Mutating a minibinder against a Diaporthe DUF7053 protein

The target was a DUF7053 domain-containing protein from the fungus Diaporthe, and the sequence used may be one domain of it.

Target sequence: MPSEATITTTLATGVKEEAVIASLHNHEVYIKVTCPHLIDYKKISGEPAVGQSCVYEVTDKRPIGQTTFRLTLVNQPKGIDATVDGKSPTGSIHIESKWSVTSGRIEESIAIDSNAIMKRMIKGSVEKSHPEHHQSFVQAAQA

The starting design was a helical minibinder of 81 residues: GNSEFKIYVKMLKLIYKVDDDDDEDDEEVVKEFFKLFLKFLKIAEKGGNKVATYFLFKLFGFPPDNDIDIDDLKKIVKKYL

Modelled complex:
């Protein structure tokens, strides 16, 4: 499944990569940063360890009602892999995100499997909002 | 309003037309959808955010990363025109 979007953030001098990776490995931080209108989440299975799958059910607030989706997180040595499985009124949505914190930058590569119209909407939304998510992980790394 | 609903119905039909075809999609159908979507957003903005929100939820369900207002949606739509 080819990448639809790549978002890159250069780390300011003095920001430690290991601290940013640690913030990504904190699944509560990950969920709260990437879902700013979070209502609730719960772990369905797994324990967070490098290479191990943790599955969550996440409920996010929308202007009309709410949306529930499955989030699978797999910590990696220098980042995290995330998979979103959800539904829209017009079909299923599957998103794969690969995060890497190396060479003084955060790189987030995103592959989207949905209908072509929804794919473009998701890509546009990701490109607009995800740079702020990167900054939030940096801030969490410095807390 | 009635104008937003008529445009919504046309947009919905175009989404299902893409779903009936290969996932690599028809560029003409996608472009027609985004032209209608821009028109929809301009009309819905005049009627207030509640109307826009209702129809956007019915079209998209607001995927997990899709928490943007009308101005941001217009910017996204214009990228594909």
């Amino acid at each position: 499944m080819p990448s639809e979007a790549t978002i890159t953030t250069t780390l300011a001098t003095g920001v430690k990569e290991e601290a940013v990776i640690a913030s990504l490995h904190n699944h509560e931080v990950y969920i709260k940063v990437t879902c700013p209108h979070l209502i609730d989440y719960k772990k369905i299975s797994g324990e967070p360890a490098v290479g191990q799958s943790c599955v969550y059910e996440v409920t996010d607030k929308r202007p009309i009602g709410q949306t529930t989706f499955r989030l699978t997180l797999v910590n990696q040595p220098k980042g995290i892999d995330a998979t979103v499985d959800g539904k829209s009124p017009t079909g299923s949505i599957h998103i794969e995100s690969k995060w890497s914190v190396t060479s003084g930058r955060i790189e987030e590569s995103i592959a989207i499997d949905s209908n072509a119209i929804m794919k473009r909407m998701i890509k546009g939304s990701v490109e607009k909002s995800h740079p702020e998510h990167h900054q939030s992980f940096v801030q969490a790394a410095q807390a | 309003g009635n104008s937003e609903f008529k445009i919504y119905v046309k947009m919905l039909k175009l989404i299902y037309k893409v779903d009936d075809d290969d996932d690599e999609d028809d560029e003409e159908v996608v472009k027609e959808f985004f032209k209608l979507f821009l028109k929809f957003l301009k009309i819905a903005e005049k009627g207030g955010n509640k109307v826009a929100t209702y129809f956007l939820f019915k079209l998209f369900g607001f995927p997990p990363d899709n928490d943007i207002d009308i101005d941001d949606l217009k910017k996204i739509v214009k990228k594909y025109l």

The site comprised a target helix running from about Ala116 to His133 and the nearby loops bearing His37, Arg62 and Thr90. All structures were modelled, and every statement about binding came from a computed assessment of the interface, with nothing measured. Each mutant was compared with the reference, the best design up to that point. Below, target residues are marked as such, and all others belong to the binder.

1. Ile15 to Leu, in helix 1, left predicted binding about the same, so the starting design remained the reference. Both side chains lay against target Thr90 and Ile117, suggesting that this patch accepted either branching pattern.

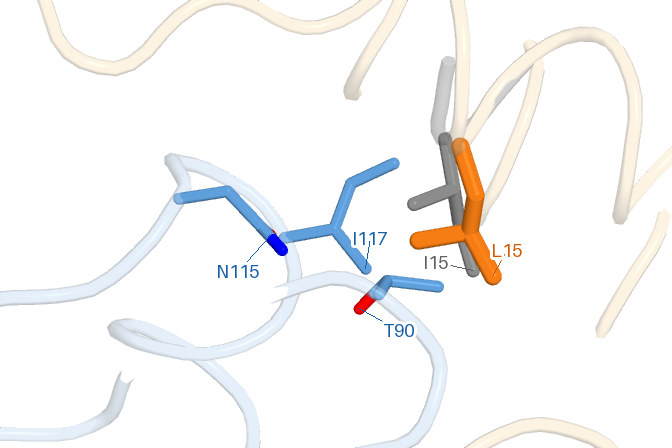
Ile15 to Leu near target Thr90, Asn115 and Ile117, with the old side chain gray, the new one orange and target residues blue. In every panel, a dashed line is a polar contact in that particular model; the text follows the consensus of the predictions, so the two can differ.

2. Leu73 to Ile, in helix 4, strengthened predicted binding and became the reference. Leucine had only grazed target Met121, whereas isoleucine packed against it, probably a better hydrophobic fit. Elsewhere, Glu27 gained a salt bridge to target Arg120.

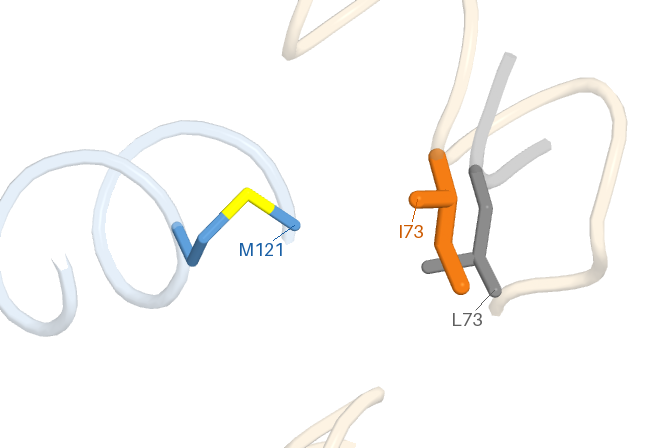
Leu73 to Ile beside target Met121.

3. Phe37 to Leu in helix 2 and Tyr80 to Asn in helix 4 gave stronger predicted binding, and both were carried forward. Phe37 had no steady contact by this stage, and leucine only brushed target Met121. Asn80 kept the tyrosine's packing on target Arg120 and added a hydrogen bond to it. That bond was a plausible contributor, but neither mutation was tested alone.

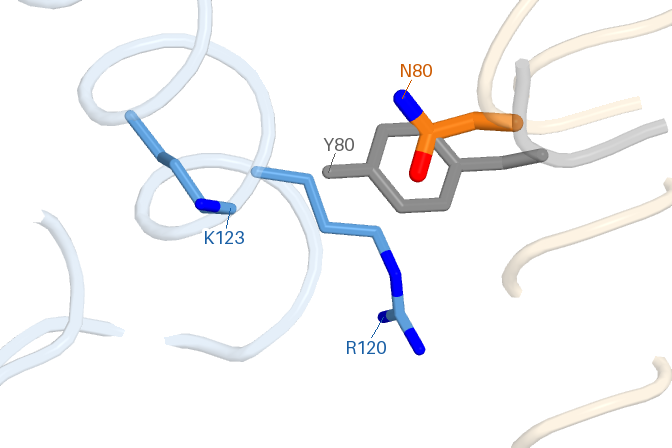
Tyr80 to Asn near target Arg120 and Lys123.

4. With Phe33 to Arg in helix 2 and Ile76 to Gln in helix 4, predicted binding was far weaker, and the pair was dropped. Phe33 had covered target Ile117, and Ile76 had covered target Met121 and Gly124. The mutant could not be placed reliably, perhaps because polar groups now faced a nonpolar surface.

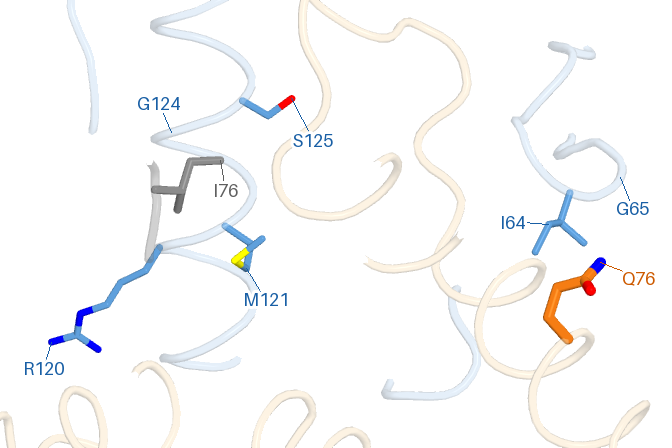
Ile76 to Gln, overlaid on the reference pose, near target Arg120, Met121 and Gly124.

5. Asp65 to His, in the loop between helices 3 and 4, made no real difference to predicted binding and was not kept. A hydrogen bond to target Ser129 gave way to a glancing contact with target Asp60, so that bond appeared dispensable.

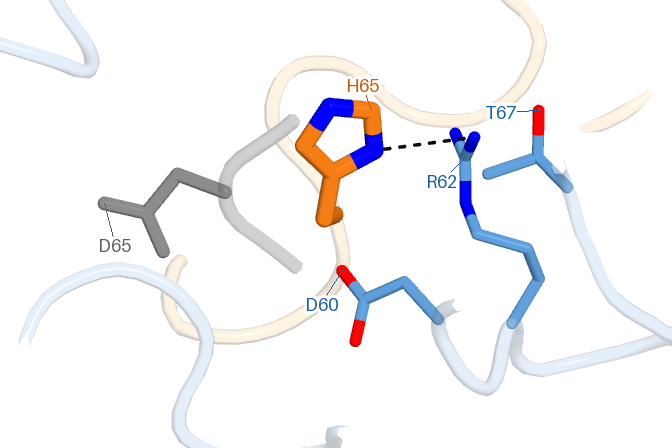
Asp65 to His near target Asp60 and Arg62, with the reference overlaid on the new pose.

6. Ile68 to Ser, in the same loop, and Asn80 to Gln weakened predicted binding and were discarded. Serine lost the isoleucine's packing on target Ser125 and Lys128. The longer glutamine still lay against target Arg120 but no longer hydrogen-bonded to it. Either loss could have mattered.

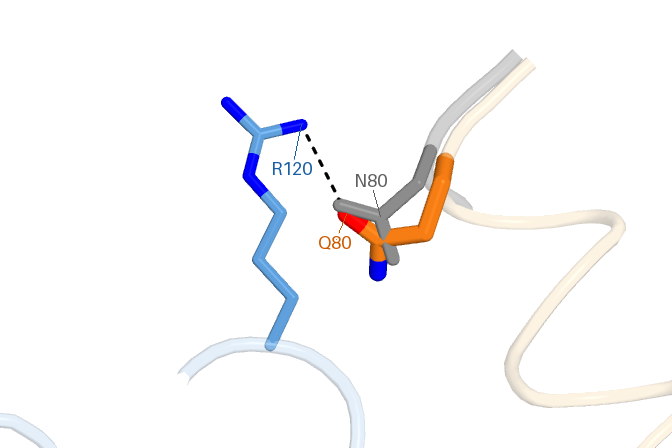
Asn80 to Gln beside target Arg120.

7. Ile15 to Tyr with Asp65 to Thr made predicted binding stronger, giving a new reference. Tyrosine retained the packing on target Thr90 and Ile117, hydrogen-bonded to target Thr90, and met target Asn115 through packing and a backbone hydrogen bond. Thr65 gave up the bond to target Ser129 and made only faint contacts. A ring with a hydroxyl seemed well suited to this partly polar patch, though its effect was not isolated.

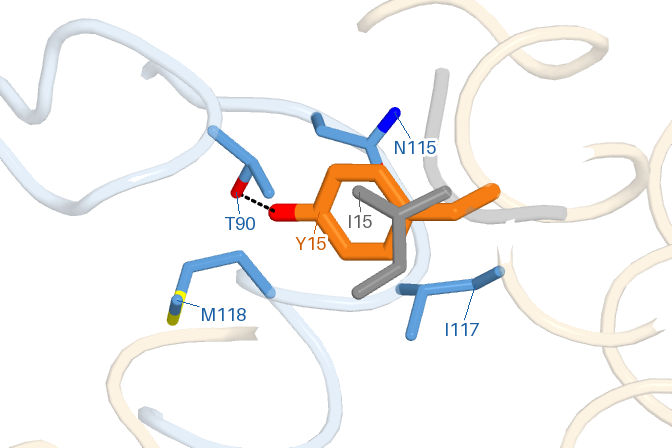
Ile15 to Tyr among target Thr90, Asn115, Ile117 and Met118.

8. After Thr65 to Glu, predicted binding was essentially unchanged, and threonine stayed. Glutamate formed hydrogen bonds to target Ser129 and His130, where threonine had skimmed target Arg62 and Ser125. Such bonds may gain little when they merely replace bonds to water.

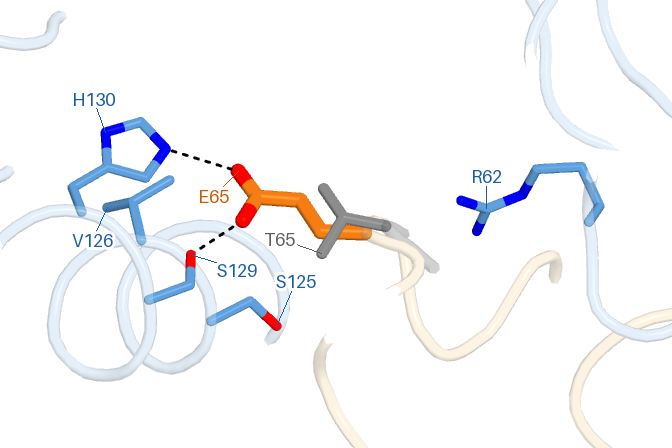
Thr65 to Glu near target Arg62, Ser129 and His130.

9. Thr53 to Lys in helix 3 and Asn66 to Val in the following loop led to weaker predicted binding and were not retained. Lysine traded packing on target Pro63 for a light touch on target Ile64. Asn66 had rested on target His37 and Arg62 and hydrogen-bonded to the backbone of target Lys61. In a shifted pose, valine instead met target Ile122 and Ser125, with a backbone bond to target Arg62. The asparagine may have helped position the loop.

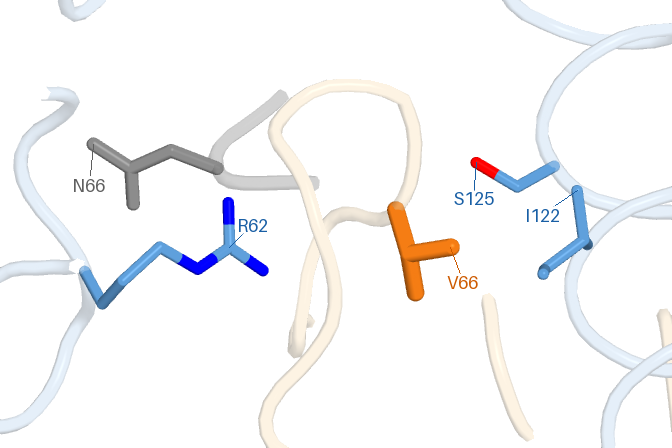
Asn66 to Val near target Arg62, Ile122 and Ser125, with the reference overlaid on the new pose.

10. Phe62 to Ser, early in that loop, weakened predicted binding, so phenylalanine remained. Its ring had packed against target Met118 and Met121. Serine hydrogen-bonded to target Arg62 instead, while Pro64 also lost contact with target Met121. The polar bond apparently could not replace the hydrophobic packing.

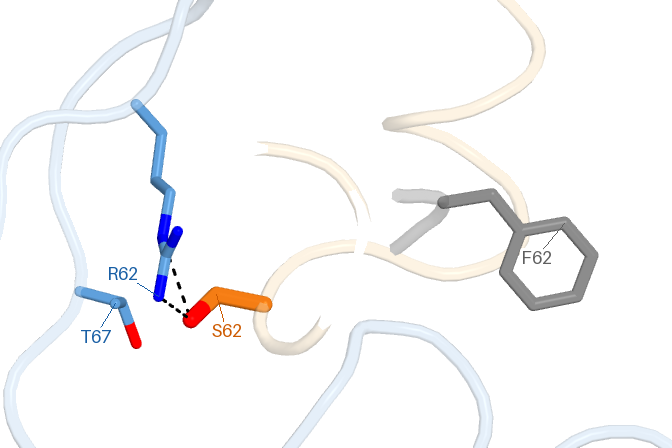
Phe62 to Ser near target Arg62 and Thr67, with the reference overlaid on the new pose.

11. When Phe62 to Ser was combined with Asn66 to Val, predicted binding was weaker and the reference stood. The pose moved, taking serine to target Pro89 and valine to target Ile122. Phe60 picked up both target methionines, but this evidently did not make up for the original loop contacts.

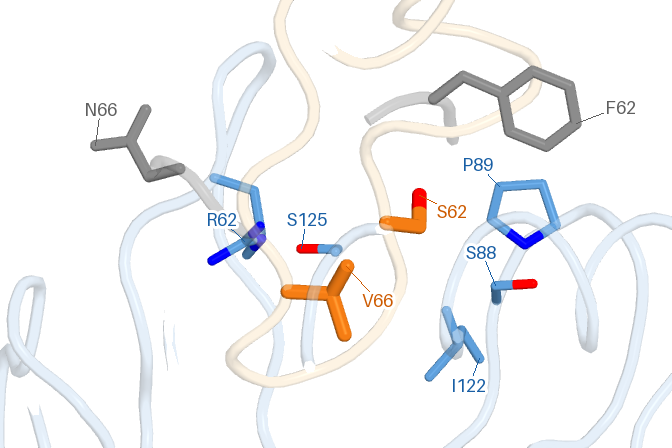
Asn66 to Val and Phe62 to Ser near target Arg62, Pro89 and Ile122, with the reference overlaid on the new pose.

12. Phe62 to Ser with Thr65 to Glu produced weaker predicted binding and was set aside. The binder shifted, leaving serine against target Arg62 and glutamate without the hydrogen bonds seen in mutant 8. Given the two single mutants, loss of the ring was the likelier cause.

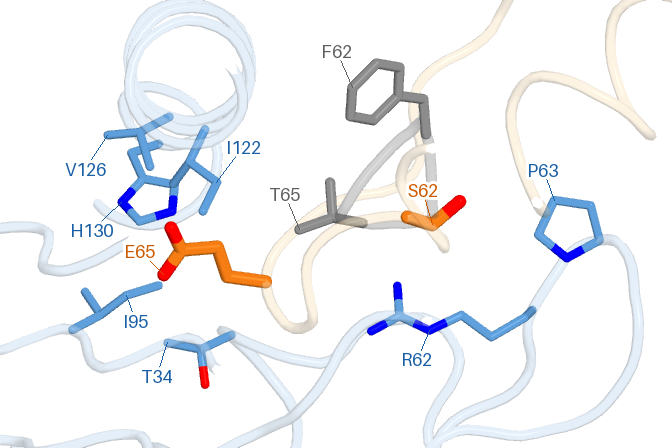
Thr65 to Glu and Phe62 to Ser near target Arg62, Ile122 and His130, with the reference overlaid on the new pose.

13. Tyr15 to Leu and Thr53 to Met weakened predicted binding, and neither was kept. Leucine still lay on target Thr90 and Ile117 but lost the tyrosine's hydrogen bonds and its contact with target Asn115. Methionine lost the threonine's packing on target Pro63. This fitted a useful role for Tyr15 without proving one.

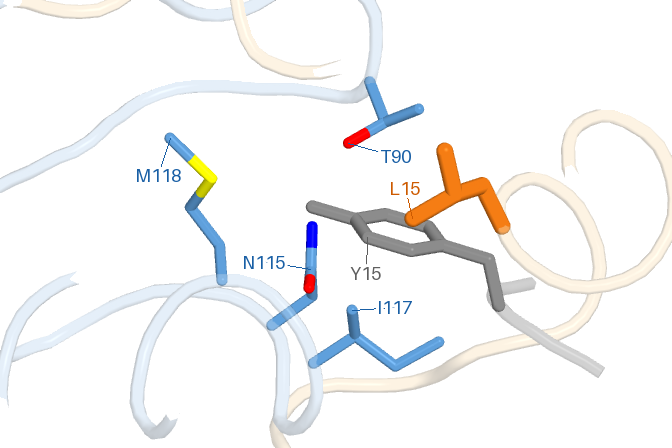
Tyr15 to Leu among target Thr90, Asn115, Ile117 and Met118.

14. For Glu27 to Leu and Phe33 to Trp, both in helix 2, predicted binding was weaker, leaving the reference in place. Tryptophan packed on target Ile117 as phenylalanine had, while leucine could not form the salt bridge to target Arg120. The missing charge pair was the more visible explanation, although the bulkier ring may have contributed.

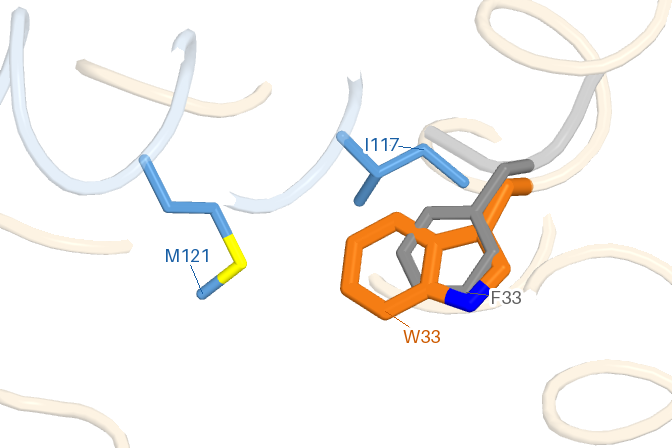
Phe33 to Trp near target Ile117 and Met121.

15. Glu27 to Lys made predicted binding far weaker and was rejected. No trustworthy pose emerged. The mutation replaced the salt-bridge partner of target Arg120 with a like charge, so attraction probably turned into repulsion.

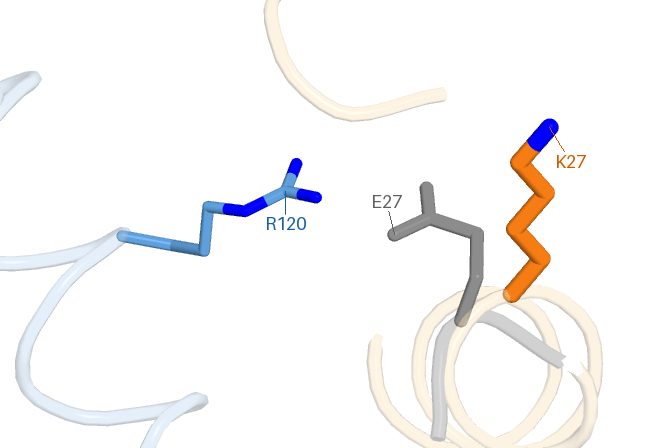
Glu27 to Lys, overlaid on the reference pose, beside target Arg120.

16. Leu14 to Tyr in helix 1, together with Thr65 to Arg, gave much weaker predicted binding and was discarded. The arrangement of the complex became uncertain. Leu14 had only brushed target Ile117, and Thr65 target Arg62 and Ser125, so lost contacts did not explain the result. Crowding, or repulsion from target Arg62, was possible.

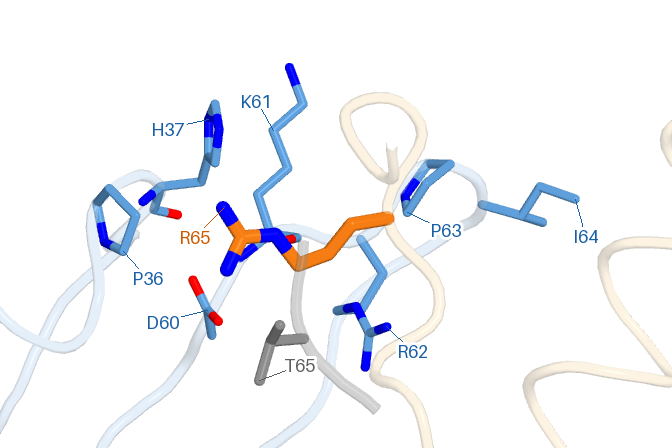
Thr65 to Arg, overlaid on the reference pose, near target His37, Lys61 and Arg62.

17. With Asp20 to Glu in the loop after helix 1 and Leu59 to Ala in helix 3, predicted binding held level, and the reference was kept. Glutamate lost a backbone hydrogen bond to target Lys119 but also escaped the like charge of target Asp113, effects that may have cancelled. Alanine, like leucine, only grazed target Pro89 and Thr90.

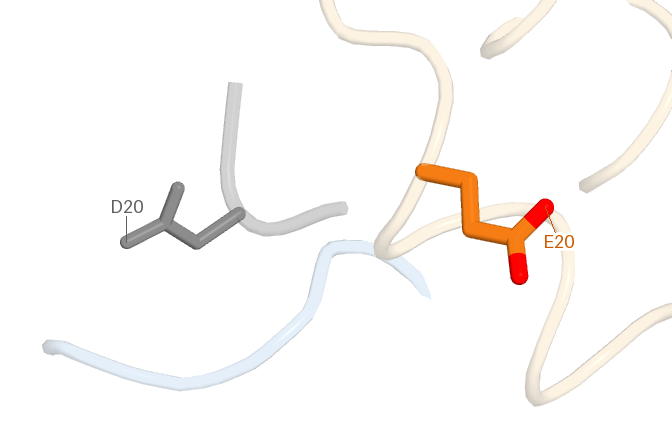
Asp20 to Glu, with the reference overlaid on the new pose.

18. Asn80 to Asp left predicted binding far weaker, so asparagine stayed. Although a carboxylate might have been expected to pair with target Arg120, aspartate made no steady contact, losing both the hydrogen bond and the packing. Phe62 and Pro64 also left target Met121. The contacts did not reveal why so small a change had such reach.

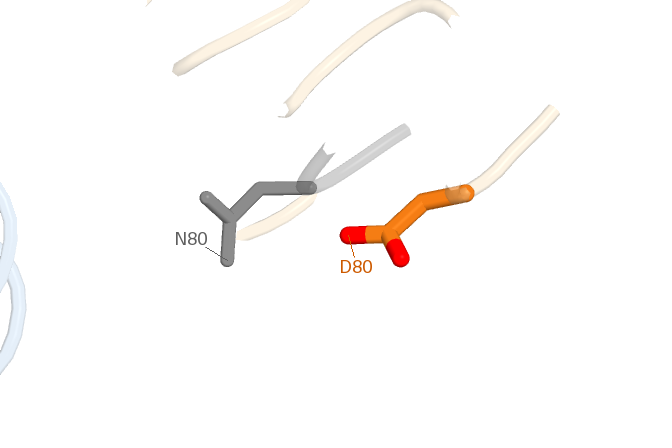
Asn80 to Asp, with the reference overlaid on the new pose.

The best design overall was mutant 7, which carried Ile15 to Tyr, Phe37 to Leu, Asp65 to Thr, Leu73 to Ile and Tyr80 to Asn. Its predicted binding was far stronger than that of the starting design, and its interface was modelled with confidence.

Final sequence: GNSEFKIYVKMLKLYYKVDDDDDEDDEEVVKEFFKLLLKFLKIAEKGGNKVATYFLFKLFGFPPTNDIDIDDIKKIVKKNL

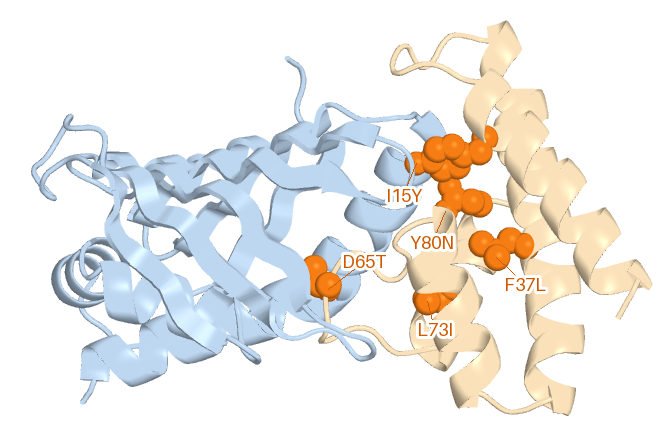
The final complex, with the target pale blue, the binder pale orange and the side chains that differ from the start as orange spheres.

The predictions favored hydrophobic cover for target Ile117, Met118 and Met121, supplied by binder residues including Phe33, Phe62, Pro64, Ile73 and Ile76. Single mutants supported the ring at 62 and isoleucine at 73. Beside target Arg120, they favored an acidic residue at binder position 27 and a short, neutral amide at 80. Tyrosine at 15, asparagine at 66 and isoleucine at 68 also appeared useful, though that evidence came from paired mutations. Position 65 tolerated several polar side chains, and extra hydrogen bonds there brought no predicted gain. The clearest things to avoid were lysine at 27, aspartate at 80 and serine at 62, followed, less certainly, by polar residues at 33 and 76 and the pairing of Tyr14 with Arg65.